# Antibody variants against the ribosomal silencing factor RsfS

The target was the ribosomal silencing factor RsfS from Gammaproteobacteria.

Target sequence: MQGKALQDFVIDKIDDLKGQDIVAIDVHGKSSITDCMIICTGTSTRHVMSIADHVVQESRAAGMLPLGVEGEAAADWIVVDLGDVMVHVMQEESRRLYELEKTLELMREVAAGGRWHQNAGLGTDRL

Starting antibody Fv: VH: QVQLVQSGAEVKKPGASVKVSCKAFGYGFFLFLAHWVRQAPGQGLEWVGWIDSDDGETNYAQKFQGRVTMTRDTSISTAYMELSRLRSDDTAVYYCARSYIIAGPLDIWGQGTMVTVSS VL: DIQMTQSPSSVSASVGDRVTIACRASESVGNELNWYQQRPGKAPQLLIYAASRLQSGVPSRFSGSGSGTDFTLTINSLQPEDFATYYCQQDDETPLTFGGGTKLEIK

Structure prediction before any mutation:
């Protein structure tokens, strides 16, 4: 499973646990590590951990072993690396960083001179 | 491997109490609610309640209020259900099952514990 | 409390048949509807959650549909191992409630 199918799978697993403000950001051509960042908000440490655990466990069950999981100890921001998709599960405090990252992404896009028609649209879309 | 292992079968007399245990393996116990669901012989499934494995908060079906007590011991990843003042119609298989703390499906079930109440 | 009504209470079918089981909630549960399979002498197992999402490891011949109050479990190309009782269950609010069950008998 990869590309759009993986993106949809991840969004479904976040939604299963009522993850809030799910946003998919196309970073193809701007990052050599992944093609898509999916960002969502959990309302507590435990909610963030639960969403991340669900994504990890369901990915393993589907035969997609996560490449890495970071931030579990503090659980204010957990990252699950699925290769083509990188999942960010954040508390509202970390939400300010999401806004900053969005601003930085737009600035990097202009500086890089890249052509991603979908990036401009996707960067402002919400799921 | 994720699994829930329950204590063995119990035979009790009316008026007694029973305490059933449910030990969790292979997952972060504190992320889940532990539910108890019972099934009388030849009958359907009946939800008894849940306990929050982290803070011990409980929610019981009204039918069991005042007779059921759910507890947990996080150090051994174990949930307990105690049912008091047993009646013959409490004869059932008692299952533990888990869900994430957001109300969701019961994705893993224990093997069940038969409780027989007879005079 | 939300009452869950299943129909039929039992059904007989042959291997290869398509079987449909209905579940109705007394008030809307959105998509907060799960389906379980219980083989004789075994614990229930989750088949479908969130009305239509297939649990990992469940064969693709199982599918769920519906929202609000009316839900359906469908088994395509029935297999001998599908002999079991099926329960719907809502998790929209406590108390969690189950349908009365549907016993599927293989001819």
């Amino acid at each position: 499973m990869q590309g759009k199918a993986l993106q949809d799978f991840v969004i479904d697993k976040i939604d299963d646990l009522k993850g809030q403000d799910i946003v998919a950001i196309d970073v193809h051509g701007k990052s050599s590590i992944t093609d898509c960042m999916i960002i969502c908000t959990g309302t507590s440490t435990r909610h963030v951990m639960s969403i991340a655990d669900h994504v990890v466990q369901e990915s393993r069950a589907a035969g997609m072993l996560p490449l890495g999981v970071e931030g579990e100890a503090a659980a204010d921001w957990i990252v699950v690396d699925l290769g083509d998709v990188m999942v960010h599960v954040m508390q509202e405090e970390s939400r300010r960083l999401y806004e900053l990252e969005k601003t930085l992404e737009l600035m990097r896009e202009v500086a890089a001179g890249g052509r991603w028609h979908q990036n401009a649209g996707l960067g402002t879309d919400r799921l | 491997q994720v699994q829930l292992v329950q204590s063995g079968a119990e035979v009790k007399k009316p008026g007694a109490s029973v305490k059933v245990s449910c030990k969790a393996f292979g997952y972060g116990f504190f992320l889940f609610l532990a539910h108890w669901v019972r099934q009388a012989p030849g009958q359907g499934l009946e939800w008894v309640g849940w306990i929050d494995s982290d803070d011990g908060e409980t929610n019981y079906a009204q039918k069991f209020q005042g007779r059921v007590t759910m507890t947990r011991d996080t150090s051994i990843s174990t949930a307990y259900m105690e049912l008091s003042r047993l009646r013959s119609d409490d004869t059932a298989v008692y299952y533990c099952a888990r869900s994430y703390i957001i109300a969701g499906p019961l994705d893993i079930w224990g093997q069940g514990t038969m409780v027989t109440v007879s005079s | 409390d939300i009452q869950m009504t299943q129909s039929p209470s039992s059904v007989s079918a042959s291997v290869g048949d398509r079987v449909t089981i209905a579940c109705r909630a007394s008030e809307s549960v959105g998509n907060e509807l799960n389906w379980y399979q219980q083989r004789p002498g075994k614990a229930p197992q989750l088949l479908i959650y969130a009305a239509s999402r297939l649990q990992s490891g469940v064969p693709s011949r199982f599918s769920g549909s519906g929202s609000g109050t009316d839900f359906t479990l469908t088994i395509n190309s029935l297999q001998p191992e599908d002999f079991a009782t099926y329960y719907c269950q809502q998790d929209d609010e406590t108390p969690l409630t189950f349908g009365g069950g549907t016993k599927l008998e293989i001819k």

All structures and outcomes described here were predicted by computation, and none was measured.

## Contacts along the target's helices

Leucine in place of heavy Tyr100 (numbered sequentially along each chain) weakened the modelled interaction relative to the starting design, the initial reference. This CDR3 tyrosine had rested against target Leu17, Ser50, Asp53 and His54, hydrogen-bonding to Asp53 and the His54 backbone. Leucine lacks both the ring and the hydroxyl, which may be why the variant could not be placed reliably.

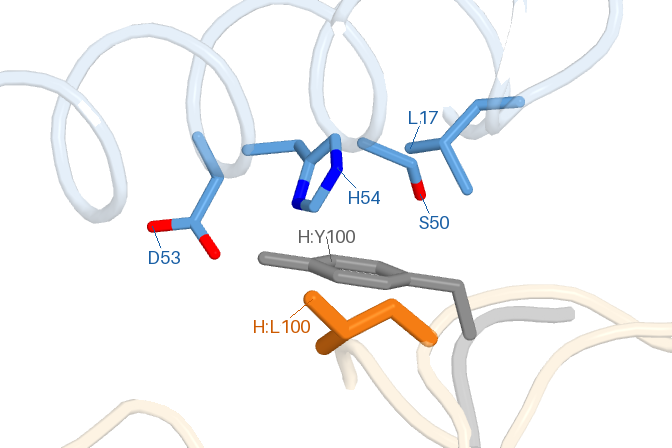
Leucine (orange) in place of heavy Tyr100 (gray), overlaid on the reference pose, with target Leu17, Ser50, Asp53 and His54 in blue. These views use one predicted model apiece and draw its polar contacts as dashes; a bond that most other predictions lack is treated as absent in the text.

With glutamine in place of heavy Phe32, in CDR1, the antibody was expected to be a weaker binder. The phenylalanine had only grazed target Arg46 and Asp53, yet the variant had no dependable pose. Those contacts explained little, though the ring may have supported the loop's shape.

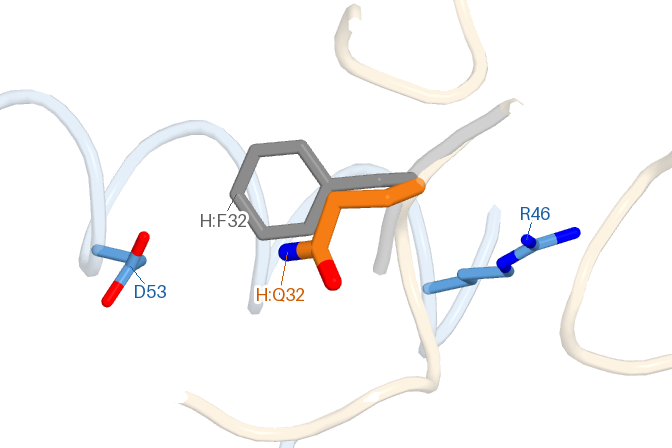
Glutamine in place of heavy Phe32, overlaid on the reference pose near target Arg46 and Asp53.

Lysine in place of light Arg53 strengthened the modelled interaction, and this variant became the reference. The CDR2 arginine had formed salt bridges with target Asp15 and Asp16, while touching Asp12 and hydrogen-bonding to its backbone. Lysine kept those bridges and added another to Asp12, suggesting that its compact charged tip suited this acidic cluster.

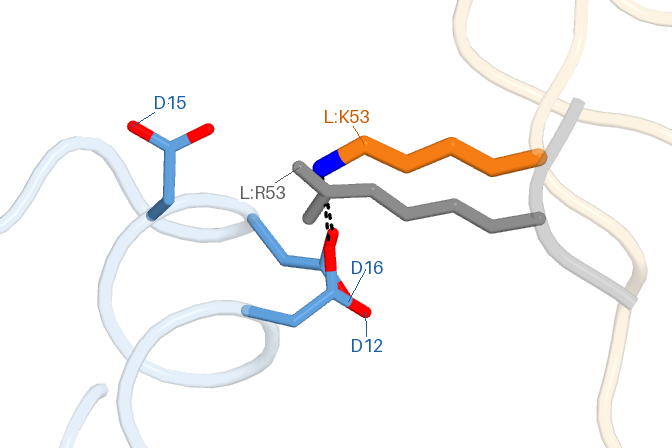
Lysine in place of light Arg53, beside target Asp12, Asp15 and Asp16.

Valine in place of heavy Tyr100 made the modelled interaction much weaker. In the reference, tyrosine lay against target Leu17, Ser50 and His54 and hydrogen-bonded to Asp53; with valine, the pose was uncertain. Together with the leucine result, this suggested that hydrophobicity could not replace tyrosine's reach and polar tip.

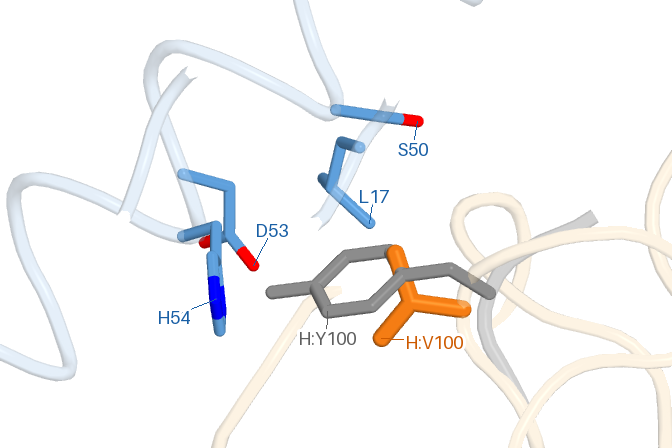
Valine in place of heavy Tyr100, overlaid on the reference pose with target Leu17, Ser50, Asp53 and His54.

A variant with aspartate in place of heavy Leu31 was expected to be a far weaker binder. The CDR1 leucine had sat against target Met49 and Asp53, and no reliable pose emerged without it. A carboxylate there probably gave up nonpolar contact with the methionine and repelled the target's aspartate.

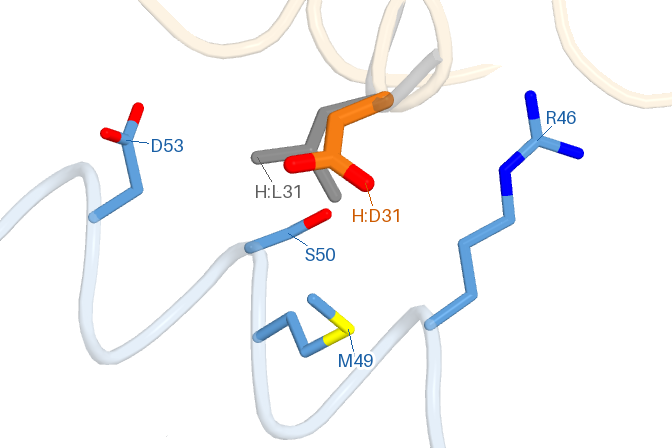
Aspartate in place of heavy Leu31, overlaid on the reference pose with target Arg46, Met49, Ser50 and Asp53.

## Heavy CDR3 and neighbouring CDR1

Tyrosine in place of heavy Ile102 gave a stronger modelled interaction and was carried forward. Isoleucine had touched target Lys18 and His47. Tyrosine spread across target Leu17, Arg46, His47 and Ser50 and hydrogen-bonded to Ser44, so the gain plausibly came from broader packing with a polar anchor.

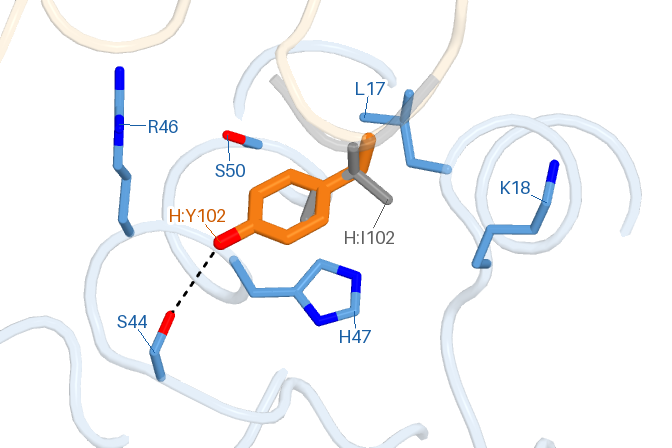
Tyrosine in place of heavy Ile102, among target Leu17, Lys18, Ser44, Arg46, His47 and Ser50.

Arginine in place of heavy Gly28, together with tyrosine in place of heavy Pro105, produced what was expected to be a stronger binder. Both mutations entered the reference. Neither original residue had made lasting contact with the target. The arginine now lay against target Asp53 and formed salt bridges with Asp53 and Glu72, while the tyrosine brushed target Asp16, Leu17 and His54. The charge pairing looked favorable, but this variant could not separate the mutations' contributions.

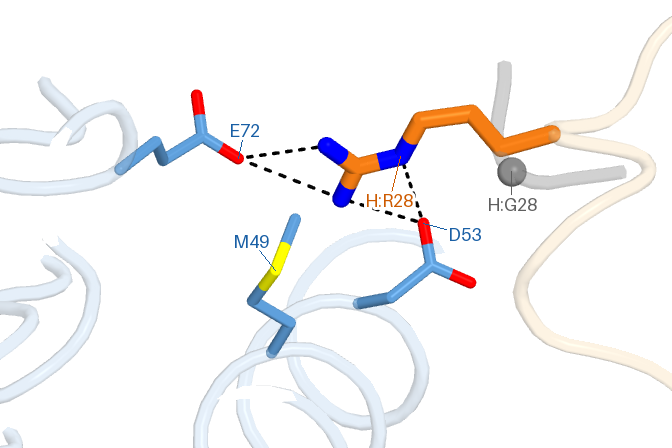
Arginine in place of heavy Gly28, near target Met49, Asp53 and Glu72.

With alanine in place of heavy Ile101, the modelled interaction got stronger, giving a new reference. Isoleucine's packing against target Arg46 gave way to a hydrogen bond between the alanine backbone and that of target Leu127. Heavy Leu33 gained contact with target Arg126, and heavy Tyr102 with target Asp125, although heavy Arg28 lost its packing against target Asp53. The smaller side chain apparently made room for the target's C-terminal tail.

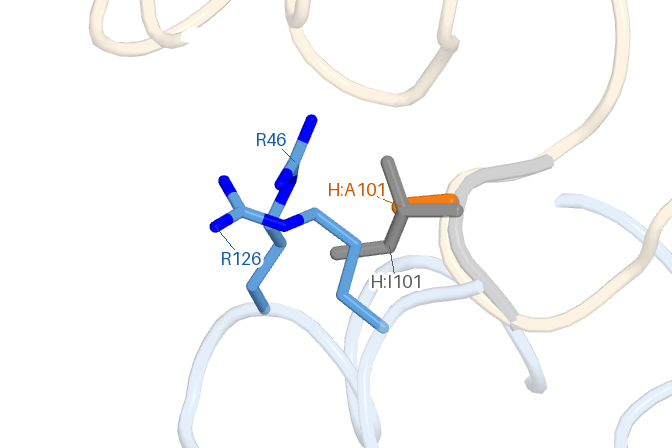
Alanine in place of heavy Ile101, with the earlier binder overlaid on the new pose near target Arg46 and Arg126.

## Heavy CDR2, the base of heavy CDR3 and the light framework

Glutamate in place of heavy Asp54, combined with isoleucine in place of heavy Glu57, left the modelled interaction about the same, and neither was kept. Heavy position 54 retained its contact with target Arg46 and added a salt bridge. Heavy position 57 still touched target Arg126 but lost its bridge. The effects may have cancelled, or both may have been small.

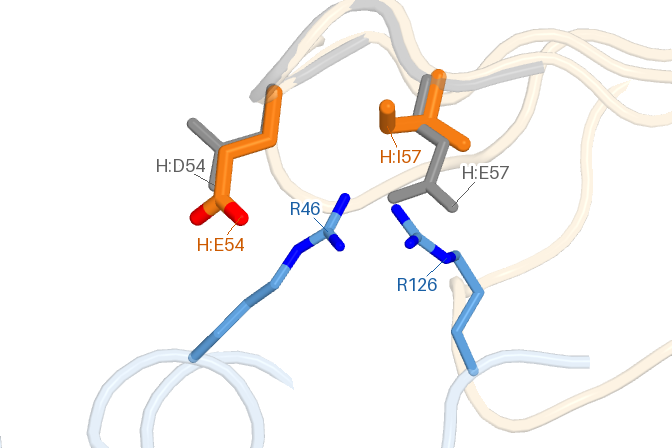
Glutamate in place of heavy Asp54 and isoleucine in place of heavy Glu57, with target Arg46 and Arg126.

Asparagine in place of heavy Tyr105 made little difference to predicted binding, so the reference stood. Tyrosine's glancing contacts with target Asp16, Leu17 and His54 disappeared, as did the packing of light Lys53 against target Asp12. The aromatic ring therefore seemed dispensable.

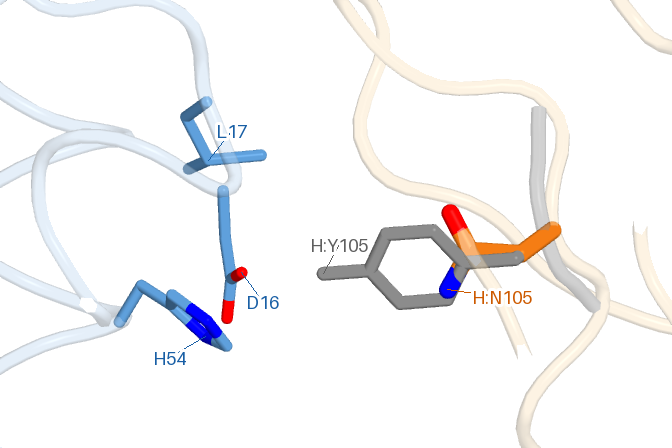
Asparagine in place of heavy Tyr105, near target Asp16, Leu17 and His54.

Proline in place of heavy Tyr105, a return to the starting residue, made the modelled interaction far weaker. Like asparagine, proline made no persistent target contact. Here, however, heavy Leu33 also lost contact with target Arg126 and Leu127, and heavy Trp50 with target Arg126. Since asparagine was tolerated, the likely cause was proline's constrained backbone, which may have altered CDR3 and unsettled the target's tail.

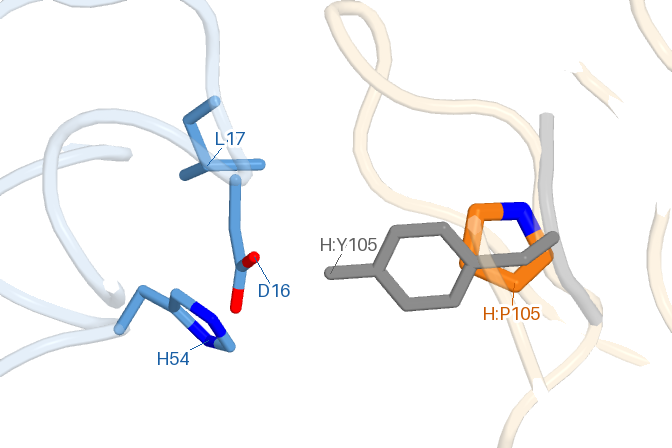
Proline in place of heavy Tyr105, near target Asp16, Leu17 and His54.

With asparagine in place of light Tyr49, expected binding was essentially unchanged, and tyrosine was retained. This framework residue had leaned on target Asp16 and hydrogen-bonded to Lys13 and Asp16; asparagine kept only the bond to Asp16. Gains elsewhere may have compensated, as heavy Arg28 settled against target Asp53 and heavy Tyr105 hydrogen-bonded to target His54.

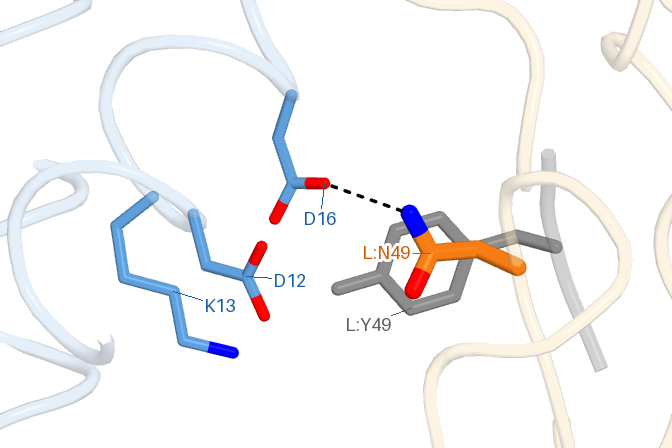
Asparagine in place of light Tyr49, beside target Asp12, Lys13 and Asp16.

Leucine in place of heavy Glu57 left the modelled interaction comparable and was not adopted. It preserved packing against target Arg126 without the salt bridge, while heavy Asp52 gained packing against that arginine. As with isoleucine earlier, the charge appeared optional, perhaps because heavy Asp52 and Asp55 also paired with target Arg126 in the reference.

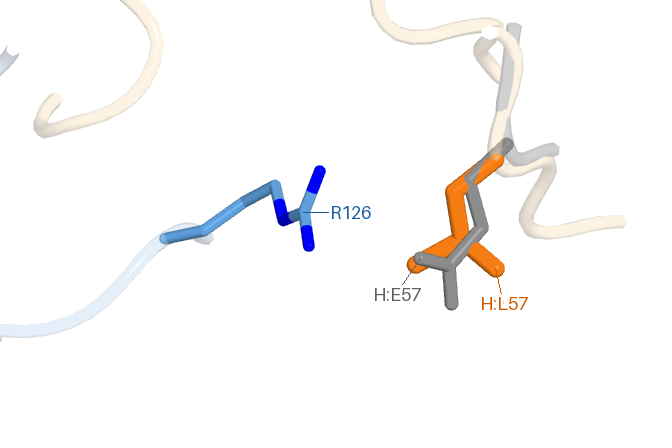
Leucine in place of heavy Glu57, beside target Arg126.

## Around the target's tail and the light-chain edge

The variant with phenylalanine in place of heavy Ala103 was expected to be a much weaker binder. Alanine had only skimmed target Leu17 and Leu127. Phenylalanine pressed against target Leu17 and Lys18, but heavy Leu31 lost contact with target Ser50, and heavy Leu33 with target Arg126 and Leu127. The bulky ring seemed to gain local contact at the expense of the wider fit.

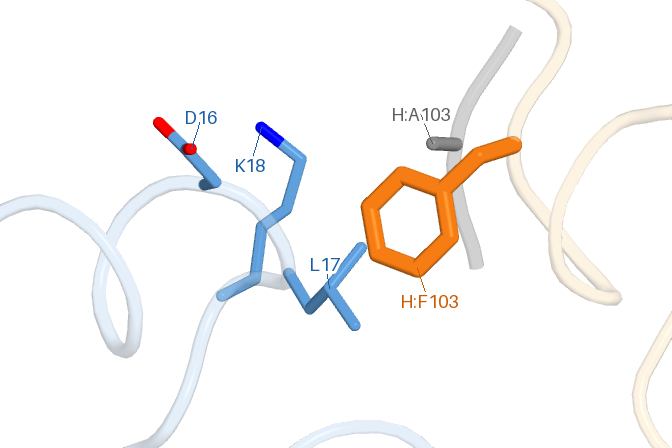
Phenylalanine in place of heavy Ala103, near target Asp16, Leu17 and Lys18.

Isoleucine in place of light Thr94 scarcely changed the modelled interaction, so the reference kept threonine. At this CDR3 position, a faint touch on target Leu127 became hydrophobic packing, but the added contact brought no evident benefit.

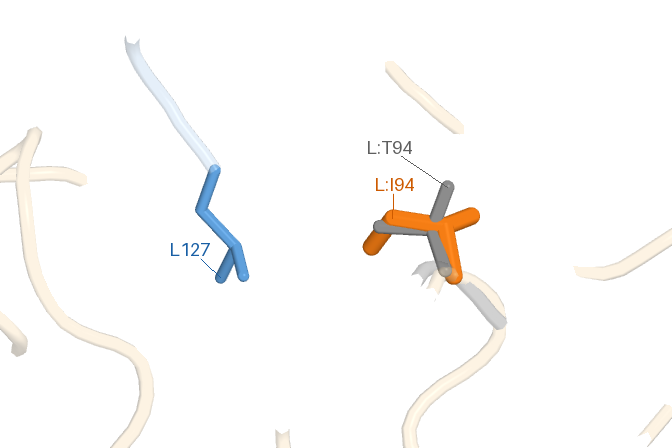
Isoleucine in place of light Thr94, beside target Leu127.

With aspartate in place of light Ser56, predicted binding held roughly level, and the mutation was not carried forward. The CDR2 serine's hydrogen bond to target Glu58 gave way to a close approach of like charges, and heavy Leu33 lost contact with target Leu127. These unfavorable-looking changes did not explain the neutral outcome.

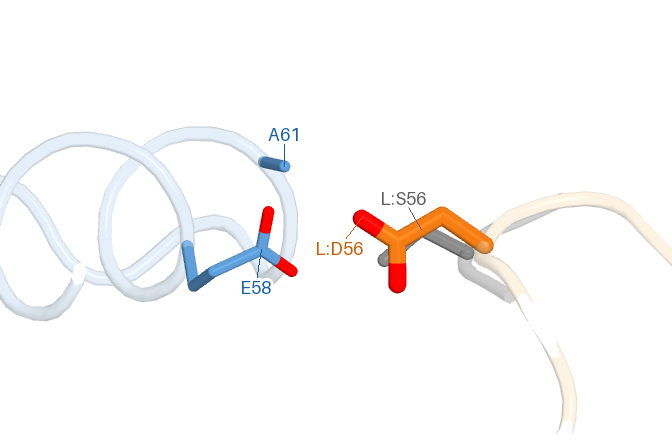
Aspartate in place of light Ser56, near target Glu58 and Ala61.

Lysine in place of heavy Ala101 greatly weakened the modelled interaction. The backbone hydrogen bond to target Leu127 survived, but the antibody shifted. Heavy Arg28 left target Asp53 and Glu72 to pair with Asp16, close to the like-charged target Lys13. Heavy Leu31 gained contact with target Asp16, and heavy Phe30 lost its backbone hydrogen bond to target Arg46. A long, positive side chain probably fitted poorly near target Arg46 and Arg126, consistent with alanine's advantage over the larger isoleucine.

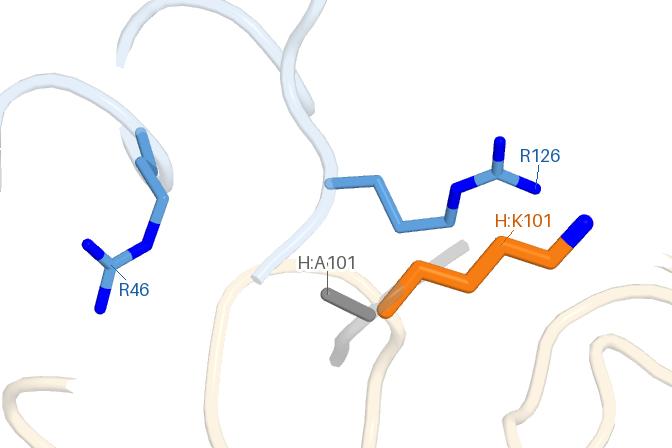
Lysine in place of heavy Ala101, near target Arg46 and Arg126.

## The interface as a whole

The best design combined light Lys53 with heavy Arg28, Ala101, Tyr102 and Tyr105. Its interface was predicted with confidence, and it was expected to be a far stronger binder than the starting antibody.

Final design: VH: QVQLVQSGAEVKKPGASVKVSCKAFGYRFFLFLAHWVRQAPGQGLEWVGWIDSDDGETNYAQKFQGRVTMTRDTSISTAYMELSRLRSDDTAVYYCARSYAYAGYLDIWGQGTMVTVSS VL: DIQMTQSPSSVSASVGDRVTIACRASESVGNELNWYQQRPGKAPQLLIYAASKLQSGVPSRFSGSGSGTDFTLTINSLQPEDFATYYCQQDDETPLTFGGGTKLEIK

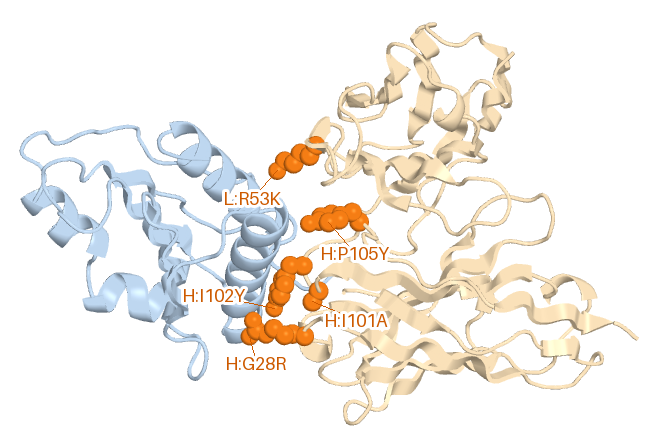
The final complex, with the target in pale blue, the binder in pale orange and side chains that differ from the start as orange spheres.

Against the target's helices, the predictions favored tyrosines at heavy 100 and 102, combining broad packing with hydrogen bonds, supported by nonpolar heavy Leu31 and aromatic heavy Phe32. They preferred lysine at light 53 for the acidic cluster of target Asp12, Asp15 and Asp16. Heavy Arg28 complemented target Asp53 and Glu72, although its contribution was never isolated.

The target's tail appeared to need room, with small residues at heavy 101 and 103 letting heavy Leu33 and Trp50 meet target Arg126 and Leu127. Heavy 54 and 57 and light 49, 56 and 94 tolerated the mutations tried without a clear gain. The predictions argued against leucine or valine at heavy 100, negative charge at heavy 31, glutamine at heavy 32, bulk at heavy 101 or 103, and proline at heavy 105.